The target is a tail assembly chaperone from the Brucella/Ochrobactrum group. The binder, a nanobody, sits on a site made mostly of helices, with short stretches of loop.

Target sequence: MFDLSEIKINLDAMECEIRHPATGEVLKGKDGPFVILLHGQDSEIYKKHARKLLNARMNAGKKKMRVEDIEREALDQLVSLTVGWRHLIWAGKPLEYTPDEARRLYSNGEYSWLREQVETFIADRSNFLPKSPES

Starting nanobody: QVQLQESGGGLVQAGGSLRLSCAASGSTSSINIVGWYRQAPGKLRELVAAIDNDGDTDYADSVKGRFTISRDNAKNTVYLQMNSLKAEDTAVYYCNAQILNPDRFPLYWGQGTQVTVSS

Structure prediction before any mutation:
């Protein structure tokens, strides 16, 4: 028997554990797993970003669609949904989260596998639902 | 939910042609933009062609004049016609569907199809 109140979408940021692209094992920093804190598609941050884009398009009227704008908007959205990380080690040193560092990370093709994990996590709505009480 | 399936990749000689297909299924009525991306090893996915619901299109400079995106609404399928292929076009090609909705911006990706251009 189901209980509807147990299937509510979690609107808070969730931890995305980043995994090695070849082995699937969680990457571990000095003090714990490397996680990125992400909002999902049902979050207010997501909706606010969506309204901003819609308003900009409405104010500009119908303008020519440009590939570069689509790519920039996708990166902006991804950065806006990233609100922190823990235990990132790069070149032997901890790297503190900032939005600018997230943008640099997501724009670096050498770490495209990491960006793909983040995007996949956000796209999978089940990451923002409570686990079923039965496994 | 939307599922996307790419097909049509393969091995082709430089100067040759291929046509990729992106078949969409599921809740397809709210799809606003379909794009073709490509990704070579160690690089980010690059958007090379896009088409919206009005039939408006745009292309990356690297493929203009050689690639053509088109849509068959009856089949819920978007095509990428690739002509005059070059070695630099070698990549996994992905289609992507964007839904523009004030309450949601889900991104939907296919699994990809390999295109290899030999000299």
């Amino acid at each position: 028997m189901f209980d509807l109140s147990e299937i509510k979408i979690n609107l808070d940021a969730m931890e995305c554990e980043i995994r090695h692209p070849a082995t699937g094992e969680v990457l571990k920093g000095k003090d714990g797993p490397f996680v990125i804190l992400l909002h999902g598609q049902d979050s207010e941050i997501y909706k606010k970003h969506a309204r901003k884009l819609l308003n900009a398009r409405m104010n500009a009227g119908k303008k020519k669609m440009r590939v570069e704008d689509i790519e920039r908007e996708a990166l902006d959205q991804l950065v806006s949904l990233t609100v922190g990380w823990r235990h990132l080690i790069w070149a032997g040193k901890p790297l503190e989260y900032t939005p600018d560092e997230a943008r640099r990370l997501y724009s670096n093709g050498e770490y495209s596998w990491l960006r793909e994990q983040v995007e996949t996590f956000i796209a999978d709505r089940s990451n923002f639902l409570p686990k079923s009480p039965e496994s | 939910q939307v599922q996307l399936q790419e097909s049509g990749g393969g091995l082709v000689q430089a100067g040759g042609s291929l046509r990729l297909s992106c078949a969409a299924s599921g809740s397809t009525s709210s799809i606003n933009i379909v794009g073709w991306y490509r990704q070579a090893p160690g690089k980010l996915r690059e958007l090379v062609a896009a088409i919206d619901n009005d039939g408006d299109t745009d292309y990356a400079d690297s493929v203009k004049g050689r690639f053509t995106i088109s849509r068959d609404n009856a089949k819920n399928t978007v095509y990428l016609q690739m002509n005059s292929l070059k070695a630099e076009d070698t990549a996994v090609y992905y289609c992507n569907a964007q839904i523009l909705n004030p309450d949601r911006f889900p991104l939907y990706w296919g699994q990809g199809t390999q295109v290899t251009v030999s000299s």

All structures and changes in binding here come from computation, not experiment. Residues are numbered sequentially along each chain, not by an antibody scheme. Each candidate adds mutations to the parent, the best nanobody so far.

## Candidate 1

In CDR2, Asp58 forms a salt bridge with target Arg66 and hydrogen-bonds to the backbone of target Val67. In CDR3, Leu100 rests on target Arg57, and Pro102 on target Arg51 and Leu54. What does Asp58Leu + Leu100Ile + Pro102Tyr do?

Prediction: The modelled interaction gets much weaker, and no reliable pose emerges. Leucine cannot make aspartate's polar bonds, but any of the mutations could be responsible.

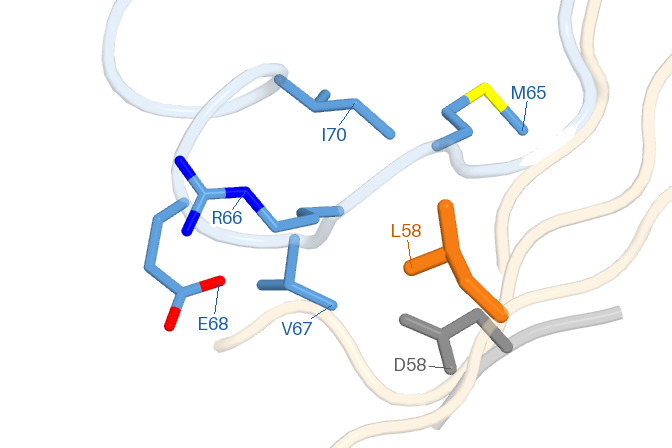
Asp58Leu near target Arg66 and Val67, with the old side chain gray, the new one orange and target residues blue. Dashes in these pictures mark polar contacts in a single prediction; the text goes by what most predictions agree on, which may be fewer bonds.

## Candidate 2

Tyr59 grazes target Val67, Leu100 lies against target Arg57, and Pro106 brushes target Gln41 and Tyr46. How does Tyr59Asp + Leu100Lys + Pro106Lys fare?

Prediction: It is expected to be a far weaker binder, and its placement is uncertain. Repulsion between Lys100 and target Arg57 may contribute.

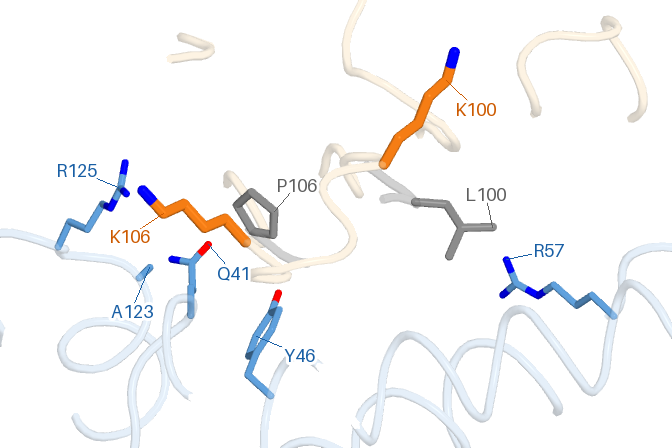
Leu100Lys + Pro106Lys overlaid on the parent's pose, near target Gln41, Tyr46 and Arg57.

## Candidate 3

What if Asp58Phe + Leu100Trp puts aromatic rings where the nanobody meets target Arg66 and Arg57, respectively?

Prediction: The pair is computed to be highly unfavorable. With no dependable structure, lost polar bonds and crowding are only possible explanations.

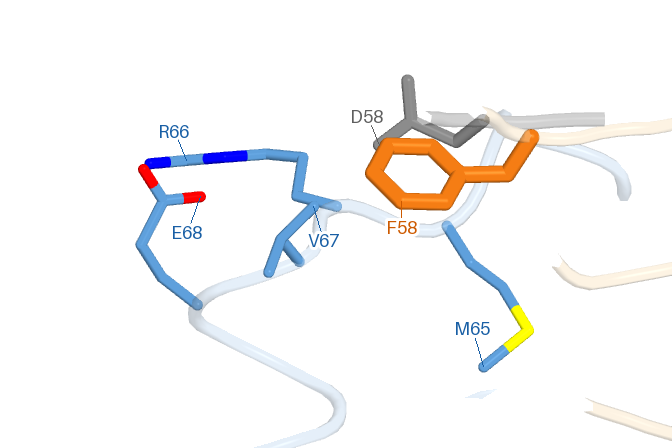
Asp58Phe beside target Met65 through Glu68.

## Candidate 4

Ile33 in CDR1 contacts target Met65 and Ile70, while Leu107 in CDR3 skims target Gln77. Does shortening both through Ile33Val + Leu107Ala matter?

Prediction: The modelled interaction stays about the same, and the parent is retained. Val33 keeps only target Met65, and Ala107 has no lasting contact. Elsewhere, Asn32 gains a hydrogen bond to target Arg57 and Phe105 reaches target Leu53, perhaps compensating.

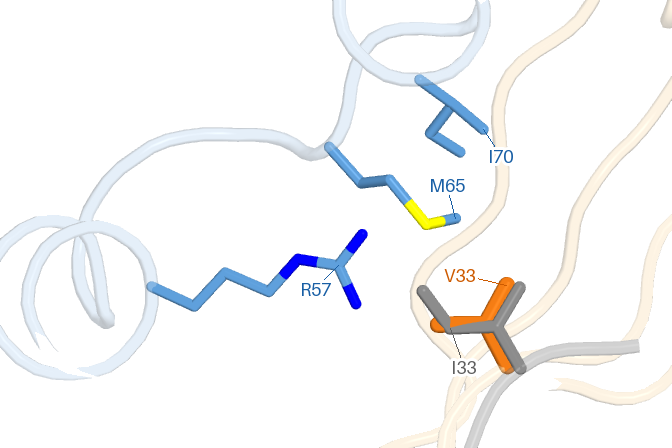
Ile33Val with target Arg57, Met65 and Ile70.

## Candidate 5

Ile33 touches target Met65 and Ile70, and Asp58 pairs with target Arg66 while lying near target Glu68. What follows from Ile33Val + Asp58Arg?

Prediction: This is expected to hurt greatly, leaving no trustworthy pose. Since Ile33Val is tolerated in candidate 4, suspicion falls on the positive charge placed beside target Arg66.

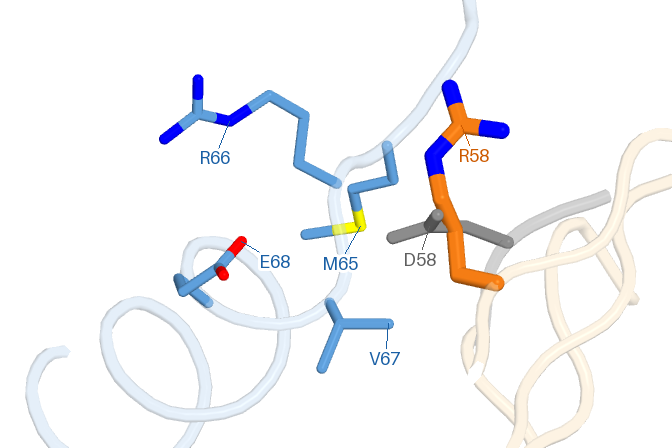
Asp58Arg near target Arg66 and Glu68.

## Candidate 6

Asp52 in CDR2 leans on target Met65, and Asp103 in CDR3 lightly contacts target Gln41, Lys47 and Arg51. What comes of lengthening both with Asp52Gln + Asp103Glu?

Prediction: The modelled interaction gets weaker. Gln52 still meets target Met65, Glu103 has no steady partner, and framework Arg45 gains a salt bridge to target Glu119. These contacts do not clearly explain the decline.

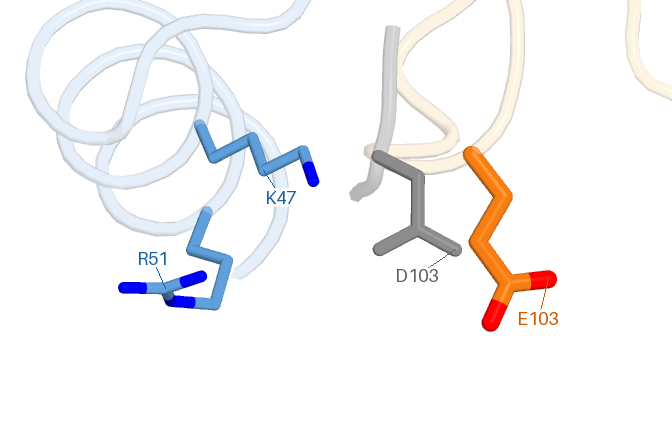
Asp103Glu with target Lys47 and Arg51.

## Candidate 7

Asp52 sits against target Met65, and Asp58 bonds to target Arg66 and Val67. How does replacing both acids through Asp52Arg + Asp58Val play out?

Prediction: The candidate is expected to be a weaker binder. Arg52 adds a hydrogen bond to the backbone of target Lys63, while Val58 lies along target Met65 to Val67 without aspartate's polar bonds. Binder Leu47 and Ala50 lose packing against target Glu71 and Met65, respectively. The losses probably outweigh the gains.

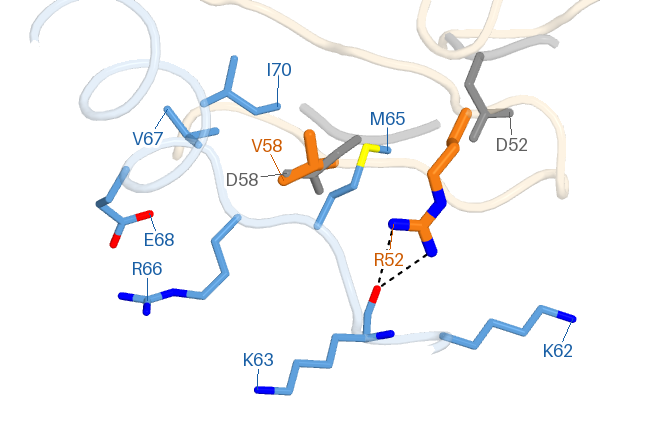
Asp52Arg + Asp58Val near target Lys63, Met65, Arg66 and Val67.

## Candidate 8

Asp52 contacts target Met65, Leu100 meets target Arg57, and Asn101 just reaches target Ala50. What is the effect of Asp52Asn + Leu100Val + Asn101Thr?

Prediction: The combination is expected to help, and it becomes the parent. Asn52 stays on target Met65, while Val100 settles against target Leu54, which Thr101 grazes. Gln98 gains a hydrogen bond to target Arg57, and Asp103 and Phe105 pick up target Lys47 and Leu53, though Asp56 loses its salt bridge to target Lys64. CDR3 may fit the helix better, but no single mutation can be credited.

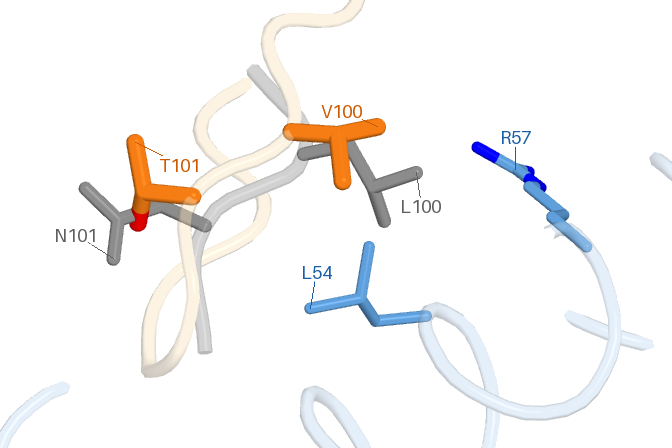
Leu100Val + Asn101Thr beside target Leu54 and Arg57.

## Candidate 9

Asp58 hydrogen-bonds to target Val67, and Arg104 lies near the similarly charged target Arg125. Phe105 rests on target Ala50 and Leu53, its backbone bonding to target Tyr46. What happens with Asp58Pro + Arg104Leu + Phe105Ser?

Prediction: A much weaker binder is expected, with no well-defined pose. Losing both aspartate's hydrogen bond and the aromatic ring plausibly outweighs any relief of repulsion.

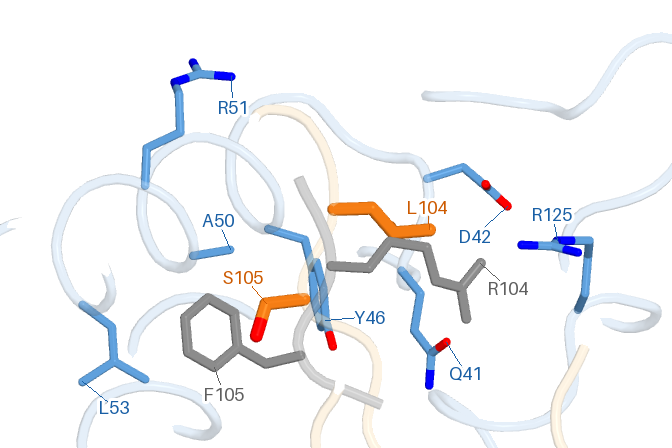
Arg104Leu + Phe105Ser among target Tyr46, Ala50, Leu53 and Arg125.

## Candidate 10

Asn32 in CDR1 hydrogen-bonds to target Arg57, Val100 contacts target Leu54, and Arg104 is near target Arg125. Does Asn32Ser + Val100Leu + Arg104Glu shift the balance?

Prediction: It is computed to be roughly neutral, so the parent stands. Leu100 spreads across target Ala50, Leu53, Leu54 and Arg57, Glu104 removes the like-charge pairing, and Asp103 gains a salt bridge to target Arg51. Ser32 loses the hydrogen bond, possibly cancelling those gains.

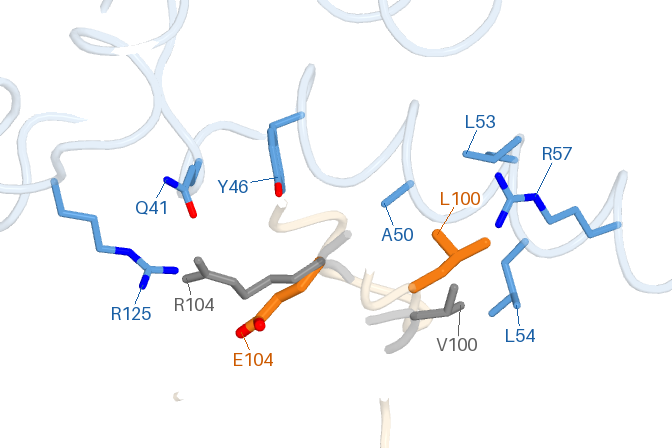
Val100Leu + Arg104Glu with target Ala50, Leu54, Arg57 and Arg125.

## Candidate 11

Val34 in CDR1 has no persistent target contact, and Pro106 in CDR3 only brushes target Tyr46. What does Val34Ile + Pro106Ile bring?

Prediction: The modelled interaction gets stronger, and both mutations join the parent. Neither isoleucine adds contacts, but Phe105 now reaches target Glu73 and Ala74, and its backbone hydrogen-bonds to target Gln77. The benefit seems indirect, perhaps through a change in loop shape.

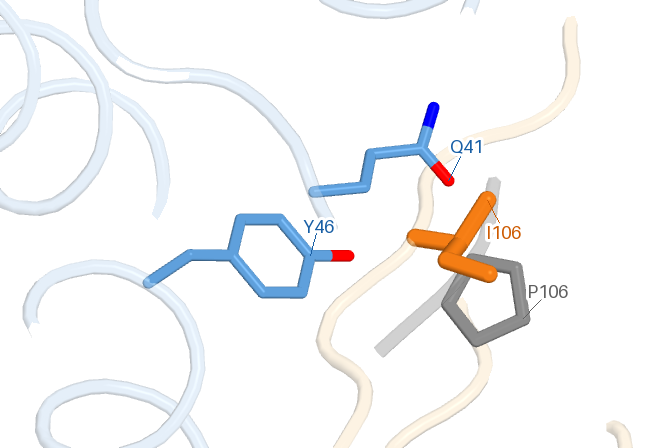
Pro106Ile near target Gln41 and Tyr46.

## Candidate 12

Asp58 lies along target Met65 to Val67, and Phe105 nestles among target His49, Ala50, Leu53, Glu73, Ala74 and Gln77. How does Asp58Leu + Phe105Leu compare?

Prediction: It is computed to be very unfavorable, and the complex cannot be modelled reliably. Leu58 lacks a hydrogen-bonding side chain, and Leu105 may fill the ring's space poorly.

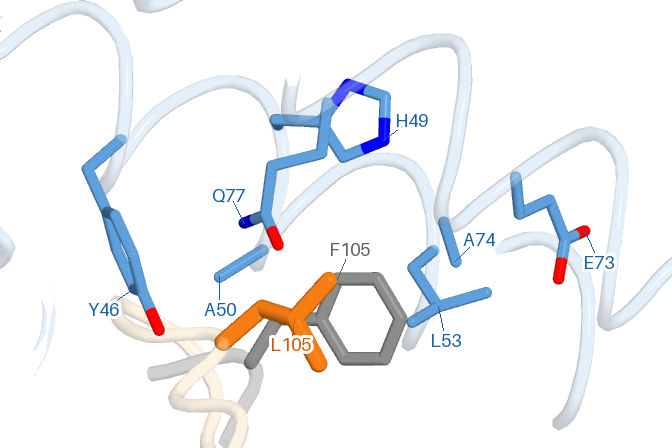
Phe105Leu amid target His49, Leu53, Ala74 and Gln77.

## Candidate 13

Asp58 bonds to target Val67, Thr101 skims target Ala50 and Leu54, and Pro102 sits on that same leucine. What results from Asp58His + Thr101Gly + Pro102Asn?

Prediction: These mutations are expected to hurt severely, and no convincing pose appears. Histidine may fit poorly, while adding glycine and removing proline could loosen CDR3.

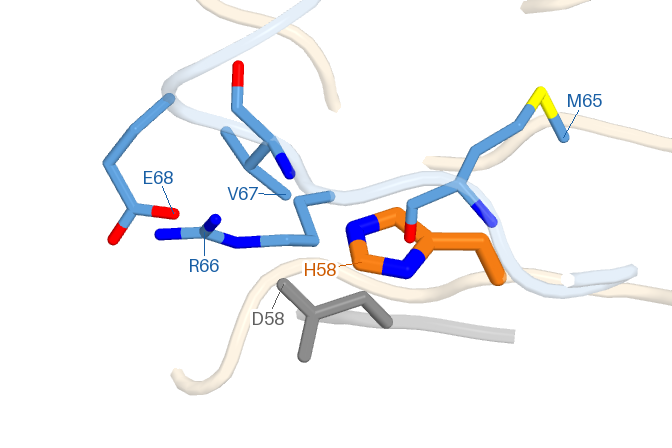
Asp58His alongside target Met65 through Glu68.

## Candidate 14

Asp58 hydrogen-bonds to target Val67 near the acidic target Glu68, and Gln98 hydrogen-bonds to target Arg57. Where does Asp58Arg + Gln98Asn lead?

Prediction: The modelled interaction becomes far weaker, with its geometry unresolved. Arginine probably cannot replace aspartate's bond, and the shorter Asn98 may fall short of target Arg57.

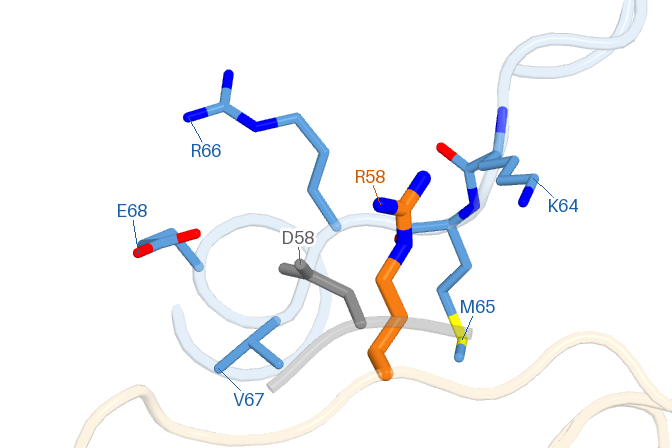
Asp58Arg with target Lys64 through Glu68.

## Candidate 15

Asp58 holds the backbone of target Val67, Thr101 grazes target Ala50 and Leu54, and Arg104 brushes target Tyr46 and Ala50. What about Asp58Asn + Thr101Val + Arg104Lys?

Prediction: This is expected to be a much weaker binder. Asn58 bonds to the backbone of target Met65 instead of Val67, Lys104 sits near the positive target Arg125, and Phe105 loses target Glu73. Together these may outweigh a new salt bridge from Asp103 to target Arg51.

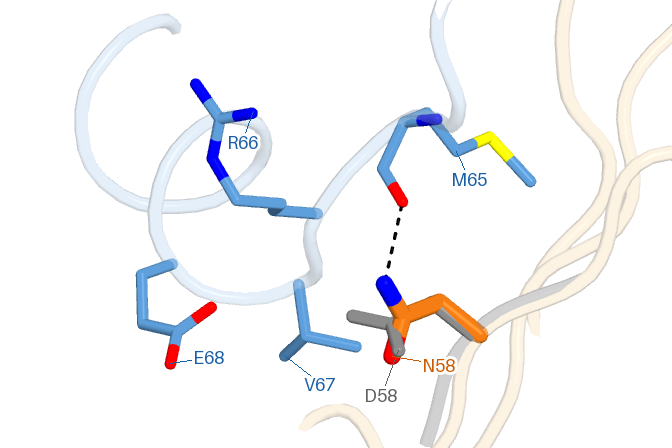
Asp58Asn beside target Met65, Arg66 and Val67.

## What does this target want?

The best design is candidate 11, carrying Val34Ile + Asp52Asn + Leu100Val + Asn101Thr + Pro106Ile. It is expected to be a far stronger binder than the starting nanobody, and its interface is modelled with confidence.

Final sequence: QVQLQESGGGLVQAGGSLRLSCAASGSTSSINIIGWYRQAPGKLRELVAAINNDGDTDYADSVKGRFTISRDNAKNTVYLQMNSLKAEDTAVYYCNAQIVTPDRFILYWGQGTQVTVSS

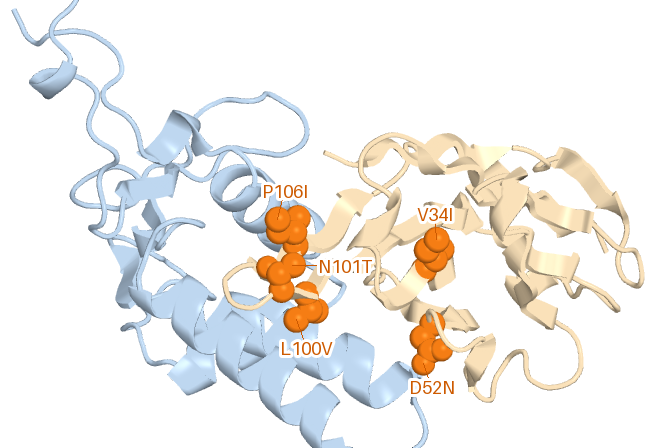
The final complex, with the target pale blue, the nanobody pale orange and the mutated side chains as orange spheres.

The predictions favor aspartate at binder position 58, accepting a hydrogen bond from the backbone of target Val67, and phenylalanine at 105, seated among the target's helical residues. Every candidate replacing either fares worse, although neither is ever mutated alone.

They also favor nonpolar contact with target Met65 and Ile70 from binder position 33, and with target Leu53 and Leu54 from valine or leucine at 100, helped by Pro102. A compact residue at 52 and a hydrogen-bond partner for target Arg57, such as Gln98, appear suitable. Isoleucines at 34 and 106 are favored as a pair. Framework Gln39, Leu44 and Leu47 meet the target around Glu116, Asn108 and Ile70, respectively, but alternatives there are untested.

The predictions argue against combinations that put lysine or tryptophan at 100 or lengthen residue 52, and most consistently against giving up Asp58 or Phe105.